The binder, an antibody Fv, covers a largely helical surface of a MADF domain-containing protein from Ecdysozoa. Acidic and basic side chains mingle there with a few aromatic and aliphatic ones. All structures and binding changes here are a computational model's predictions, not observations.

Target: MEEMQQHNMSWIEVQFLKKAVDILCQCRQTLMCTYVFAYYLKKNNQSLIFEENQKDLETATETLSEYLERDITSENLADIKQKVQDKYRYCEKRRKALLDHVHEGYEKDWWEYTIN

Starting binder: VH: EVQLQQSGPELVKPGASVKISCKASGYTFAYYFMNWVKQSPEKSLEWIGEMRILTGKITYNQNFKAKATLTVDQSSSTAYMQLKSLTSEDSAVYYCARIDPTTPGAFGYGMDVWGTGTTVTVSS VL: DIQMTQSPASLSASVGATVTITCRTSENANDFLAWYQQRQGKSPQLLVYAASRLADGVPSRFSGSGSGTQYSLKINSLQSEDVARYYCQHRTVNSITFGGGTQLEIK

Predicted complex (target, then binder):
């Protein structure tokens, strides 16, 4: 963000980067915690679909991270902004869905554990 | 309004190929999974395959792996299914249908919006 | 692959009646079960998902229930517009399977 202000980009024009970084961090924390949760699960249809949704979110967060590493100029700002916003909004929605799946599974006793 | 508009009916000869389109509007195409379903004249439903639009992952029903090819053009929000080596057994109505994987528990991977359907008739 | 047995294959009932359609799975479906309505000449429409949750805009006279290997769609106060073919559907990560369907008619 500071580098782009040195290139005369407005602070308002790059606020999407701060939002994207915040969402990326939240998604990585959620993935880390849910991998620990999933480690103790017996395989059934609920746990396998949960793990597939973790993979989907992980792929989306890596794609978002790659876009955040690109050099941003006034020439490419609009294109990068749209792609970054689409990706972090997807990540945000999938993160919420993943967490709600955990909670619903507790309420409905879907989770079976491999207690050691 | 959320809509899945499919291409029109196809009358084709055995051995030919056909490509069916499914144009999405009223929602963000990349946020959903796109499925294809065959409805036989006897009204049975068979799942053909699913594409996860954002990640590009495709899962096929084993019975359709040699028959169907799923593709997508994200810039036009359009999904495609190509059916090859057509026989009379491929005569059916084909639907596209989306799944919302981002609604937690709400749809449980149900197909919440279906396309208009494309009738394929294979005649000798 | 999970097998789906939907019954009855057809039924006929009077307006105002209560009807039940049953879907039995060969393995535990873990509440990944949906119900669809298809009116003559129309595309299917989602009625119920997650075994018991009513889709948006679906009248409250429809309800889903069940768990494990046995699930039901119940229609209370049957109306003439409910003439349709009904399907259950289950999914795993790699597979989506439909029941054989039930044709509902009004006497």

Numbering is sequential along each chain. Binder residues are marked heavy or light, and unmarked residues belong to the target. The baseline is the best design so far, initially the starting binder.

## Trial 1: heavy L54K

The heavy L54K variant is predicted to keep its affinity. In CDR-H2, the leucine rests against Y90. The lysine preserves that contact and adds a salt bridge to D86, but also sits near the positive K87, so attraction and repulsion may cancel. Elsewhere, heavy F107 meets A97. The baseline stays.

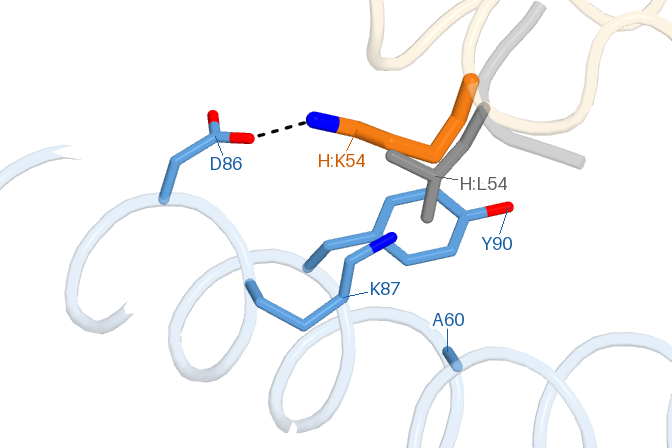
Heavy L54K near A60, D86, K87 and Y90, with the old side chain gray, the new one orange and target residues blue. In every panel, a dashed line is a polar contact in that particular model; the description keeps to bonds found in a majority of the models.

## Trial 2: heavy Y31R

Heavy Y31R: predicted binding is far down against the baseline. This CDR-H1 tyrosine lies against Y90 and K93. With arginine, the model cannot place the binder reliably, so there are no new contacts to read. A positive charge beside K93 is a plausible cause. The tyrosine stays.

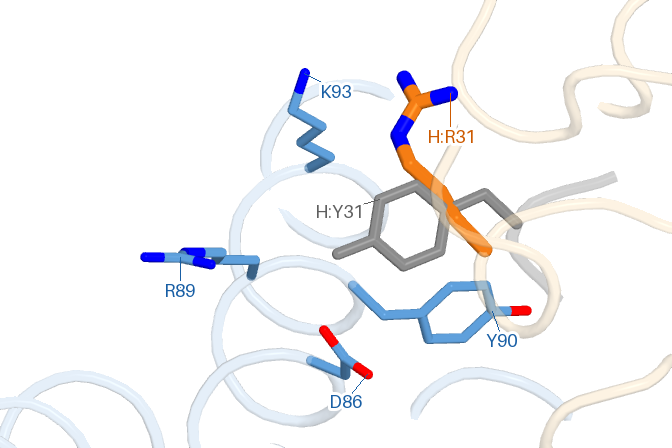
Heavy Y31R with target D86, R89, Y90 and K93.

## Trial 3: heavy Y109F

Consider heavy Y109F: computed affinity is neither raised nor lowered. Neither ring at this CDR-H3 position touches the target consistently, so the hydroxyl seems to have no interface role in this pose. Heavy P101 gains a backbone hydrogen bond to R94, without evident benefit. The baseline is unchanged.

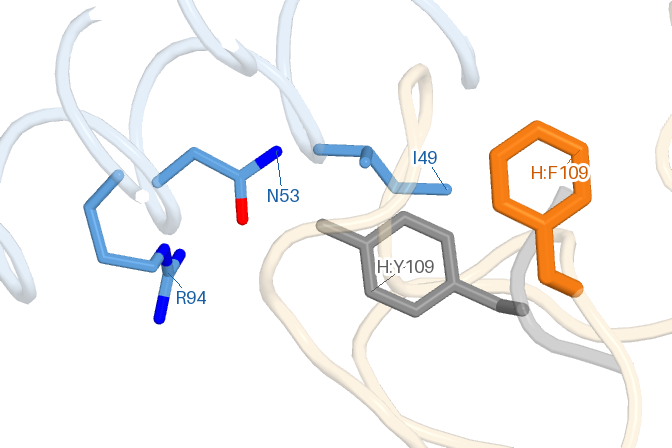
Heavy Y109F with target I49, N53 and R94.

## Trial 4: heavy Y31K

Heavy Y31K is predicted to render the binder far less potent at binding. Where tyrosine leans on Y90 and K93, lysine leaves the binder's placement uncertain, as arginine does. Both remove the ring and add positive charge, and these trials cannot separate the two effects. The substitution is dropped.

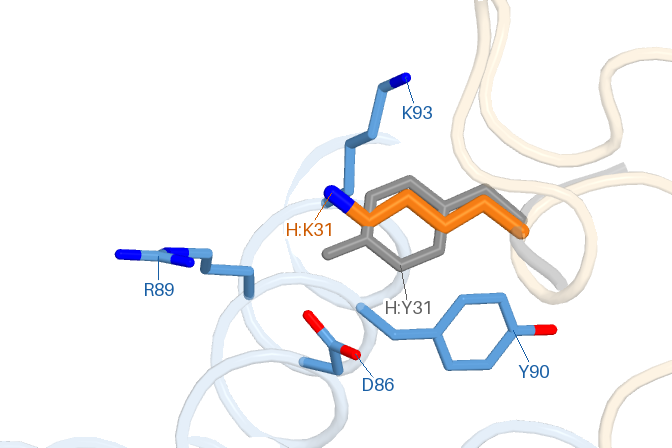
Heavy Y31K with target D86, R89, Y90 and K93.

## Trial 5: heavy F33E

Next is heavy F33E, which hurts modelled binding. The CDR-H1 phenylalanine only grazes Y90 and R94, and the glutamate finds no stable partner, not even R94. Heavy R52 also loses its packing against E52 and approaches the like-charged R94. The ring may help position neighbouring side chains, and it is retained.

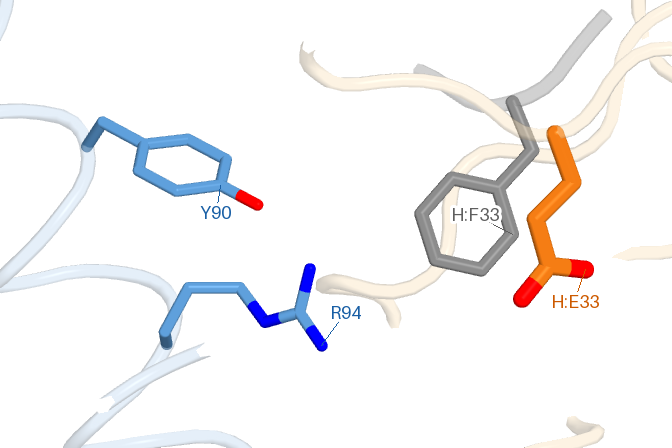
Heavy F33E with target Y90 and R94.

## Trial 6: heavy F107P

Should the binder carry heavy F107P, its affinity is expected to rise. The CDR-H3 phenylalanine has no lasting target contact, whereas proline nestles against H101. The pose adjusts: heavy R52 gives up its packing and salt bridge with E52, and light V93 leaves I49. Proline restricts the backbone and may hold the loop in a shape that fits well enough to outweigh those losses. This variant becomes the baseline.

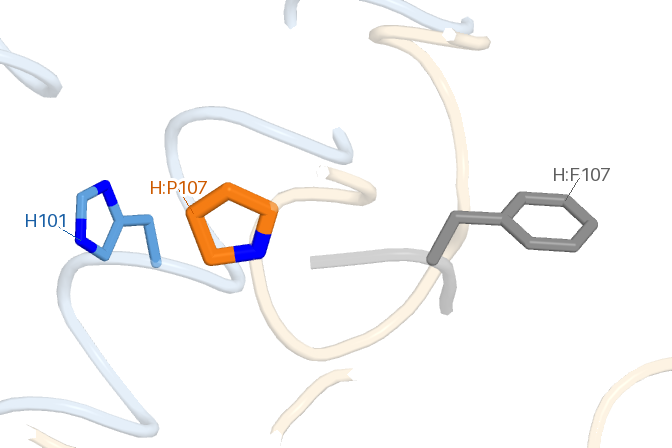
Heavy F107P with target H101, the old binder overlaid on the new pose.

## Trial 7: heavy P101S

The heavy P101S variant loses predicted affinity. The CDR-H3 proline sits against R94, and serine keeps that contact while adding a backbone hydrogen bond. However, heavy T102 loses Y90 and R94, light D31 loses W110, and light R53 nears the positive K108. New contacts from heavy Y31 to K93 and heavy P104 to D100 apparently do not compensate. The proline, which may brace the loop, stays.

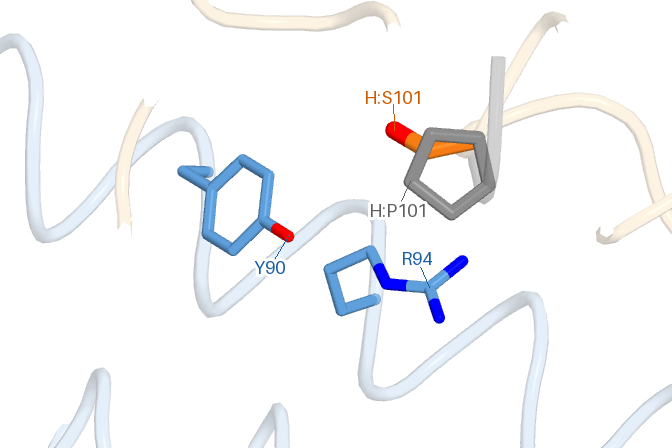
Heavy P101S with target Y90 and R94.

## Trial 8: heavy Y109F

Heavy Y109F, now on the F107P baseline: computed binding is down. Here the tyrosine hydrogen-bonds to N53. Phenylalanine lacks the hydroxyl and settles against I49 instead, while heavy R52 gains contact with D56. The lost bond likely explains why a substitution that is neutral in trial 3 now carries a cost. It is not kept.

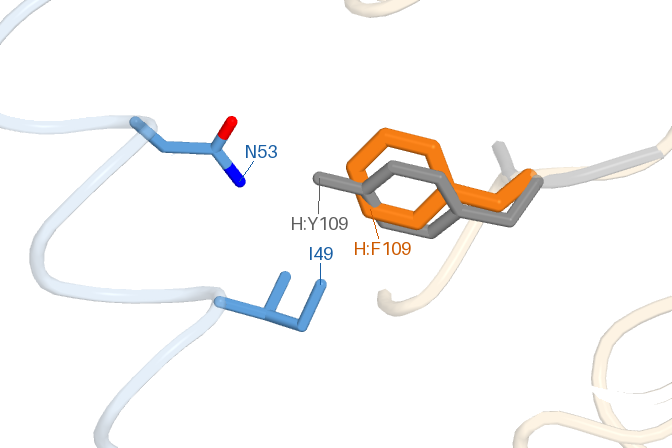
Heavy Y109F with target I49 and N53.

## Trial 9: heavy T55V

Consider heavy T55V, which leaves predicted affinity about level. In CDR-H2, threonine and the similarly shaped valine both touch D56 and T59, suggesting that the hydroxyl adds little. Elsewhere, heavy Y31 hydrogen-bonds to the D86 backbone, light V93 regains I49, and light R53 nears K108. The baseline stands.

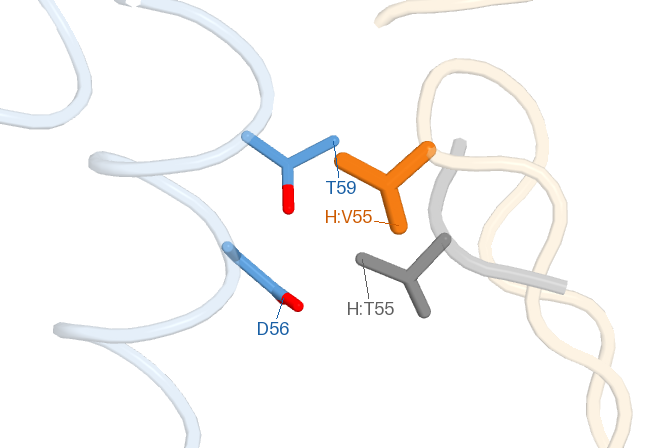
Heavy T55V with target D56 and T59.

## Trial 10: heavy P104N

In the model, heavy P104N makes the binder less potent at binding. This CDR-H3 proline only brushes D100, while asparagine hydrogen-bonds to K96. Light V93 regains I49, but heavy L54 loses A60. These contacts do not clearly explain the decline, which may reflect a looser loop. The proline is retained.

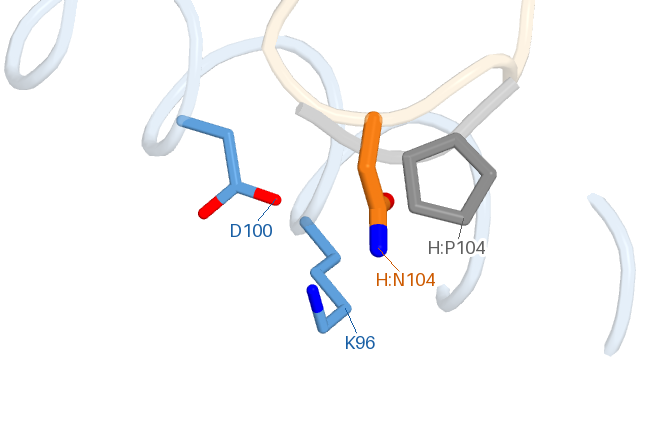
Heavy P104N with target K96 and D100.

## Trial 11: light N30Y

Turning to light N30Y, predicted binding is essentially unchanged. The CDR-L1 asparagine lies against Q46 and forms a backbone hydrogen bond with it. Tyrosine keeps both interactions, reaches N44 and hydrogen-bonds to E112. There is evidently room for a ring, though the added contacts may merely replace interactions with water. The baseline stays.

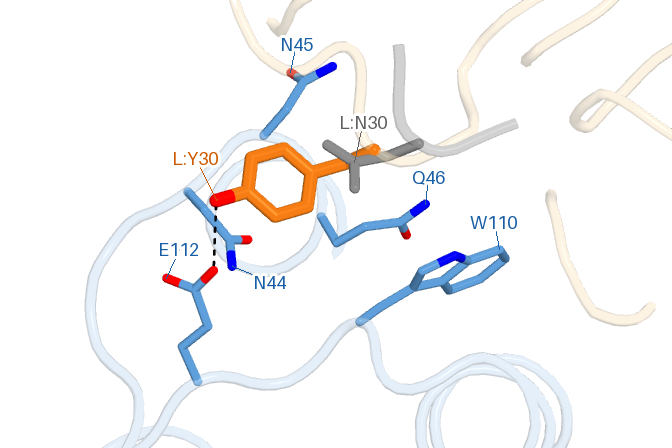
Light N30Y with target N44, N45, Q46, W110 and E112.

## Trial 12: heavy Y109K

With heavy Y109K, affinity is expected to fall. The tyrosine's hydrogen bond to N53 disappears, and lysine forms no persistent contact. Heavy R52 recovers its packing and salt bridge with E52, and light V93 returns to I49, yet this is not enough. Both replacements on this baseline lose the N53 bond, supporting its importance. The tyrosine stays.

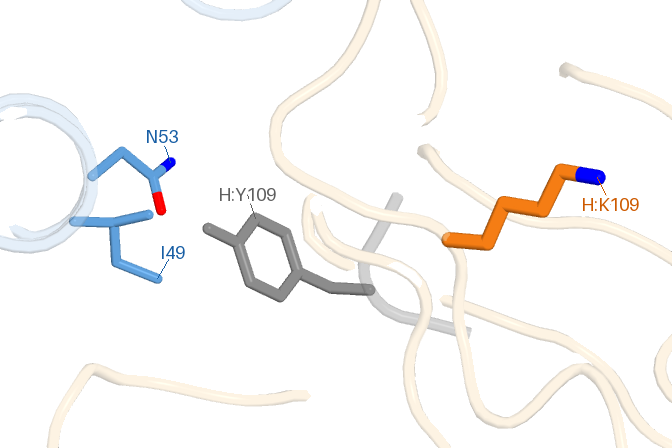
Heavy Y109K with target I49 and N53.

## Trial 13: heavy Y31L

The heavy Y31L variant holds its computed affinity. On this baseline tyrosine contacts Y90, while leucine fits against R89, Y90 and K93. Heavy R52 regains its E52 salt bridge and touches E52 and D56, but heavy T102 loses Y90. The ring thus seems dispensable, pointing to charge as the problem with arginine and lysine, although those trials use the earlier baseline. Leucine is not carried forward.

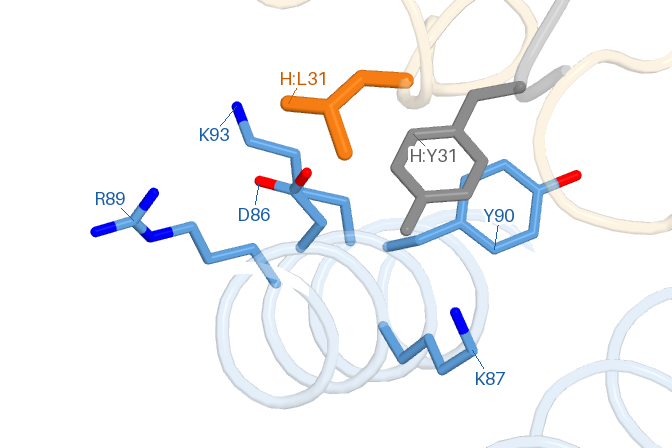
Heavy Y31L with target D86, K87, R89, Y90 and K93.

## Trial 14: heavy T55R

Heavy T55R: predicted binding is far up against the baseline. Threonine simply touches D56 and T59. Arginine forms salt bridges with both E52 and D56 and lies along K55 and T59. Heavy K57 gives up its bridge to E52, and light V93 regains I49. Since valine changes little here, the gain probably comes from a long, positive side chain spanning two acidic residues. This variant becomes the baseline.

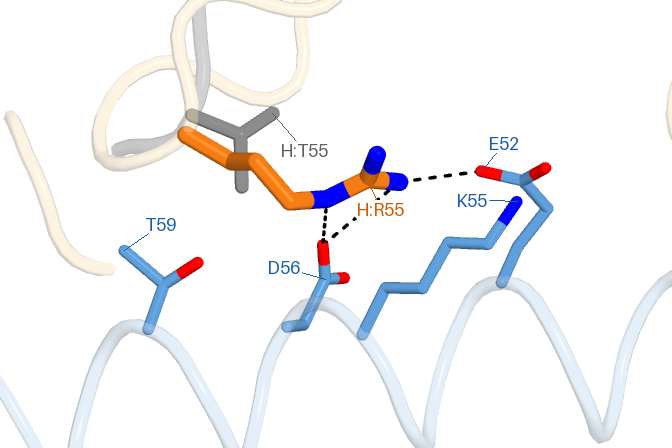
Heavy T55R with target E52, K55, D56 and T59.

## The final design

The best design carries heavy F107P and heavy T55R. It is predicted to bind far better than the starting binder, with a confidently modelled interface.

Final binder: VH: EVQLQQSGPELVKPGASVKISCKASGYTFAYYFMNWVKQSPEKSLEWIGEMRILRGKITYNQNFKAKATLTVDQSSSTAYMQLKSLTSEDSAVYYCARIDPTTPGAPGYGMDVWGTGTTVTVSS VL: DIQMTQSPASLSASVGATVTITCRTSENANDFLAWYQQRQGKSPQLLVYAASRLADGVPSRFSGSGSGTQYSLKINSLQSEDVARYYCQHRTVNSITFGGGTQLEIK

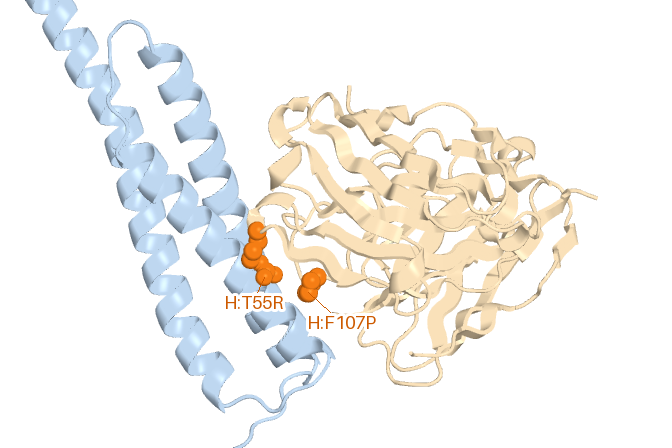
The whole final complex, with the target pale blue, the binder pale orange and side chains that differ from the start as orange spheres.

## What the target wants

The predictions favor positive charge at the acidic E52/D56 patch, where heavy R55 bridges both residues and heavy R52 also pairs with D56. Around Y90, K93 and R94, they favor uncharged packing from tyrosine or leucine at heavy 31, supported by heavy L54, P101 and T102.

In CDR-H3, they favor prolines at heavy 101, 104 and 107, the last fitting against I49 and H101. With heavy P107 present, heavy 109 is best kept as tyrosine for its bond to N53.

The light chain covers N45, Q46, L48 and I49 through light F32 and light R91 to V93, while light D31 and R53 pair with K108 and E104. Only light 30 is tested, and it accepts asparagine or tyrosine.

The predictions argue against positive charge at heavy 31, glutamate at heavy 33, and trading the CDR-H3 prolines for polar residues, even when the trade adds a hydrogen bond.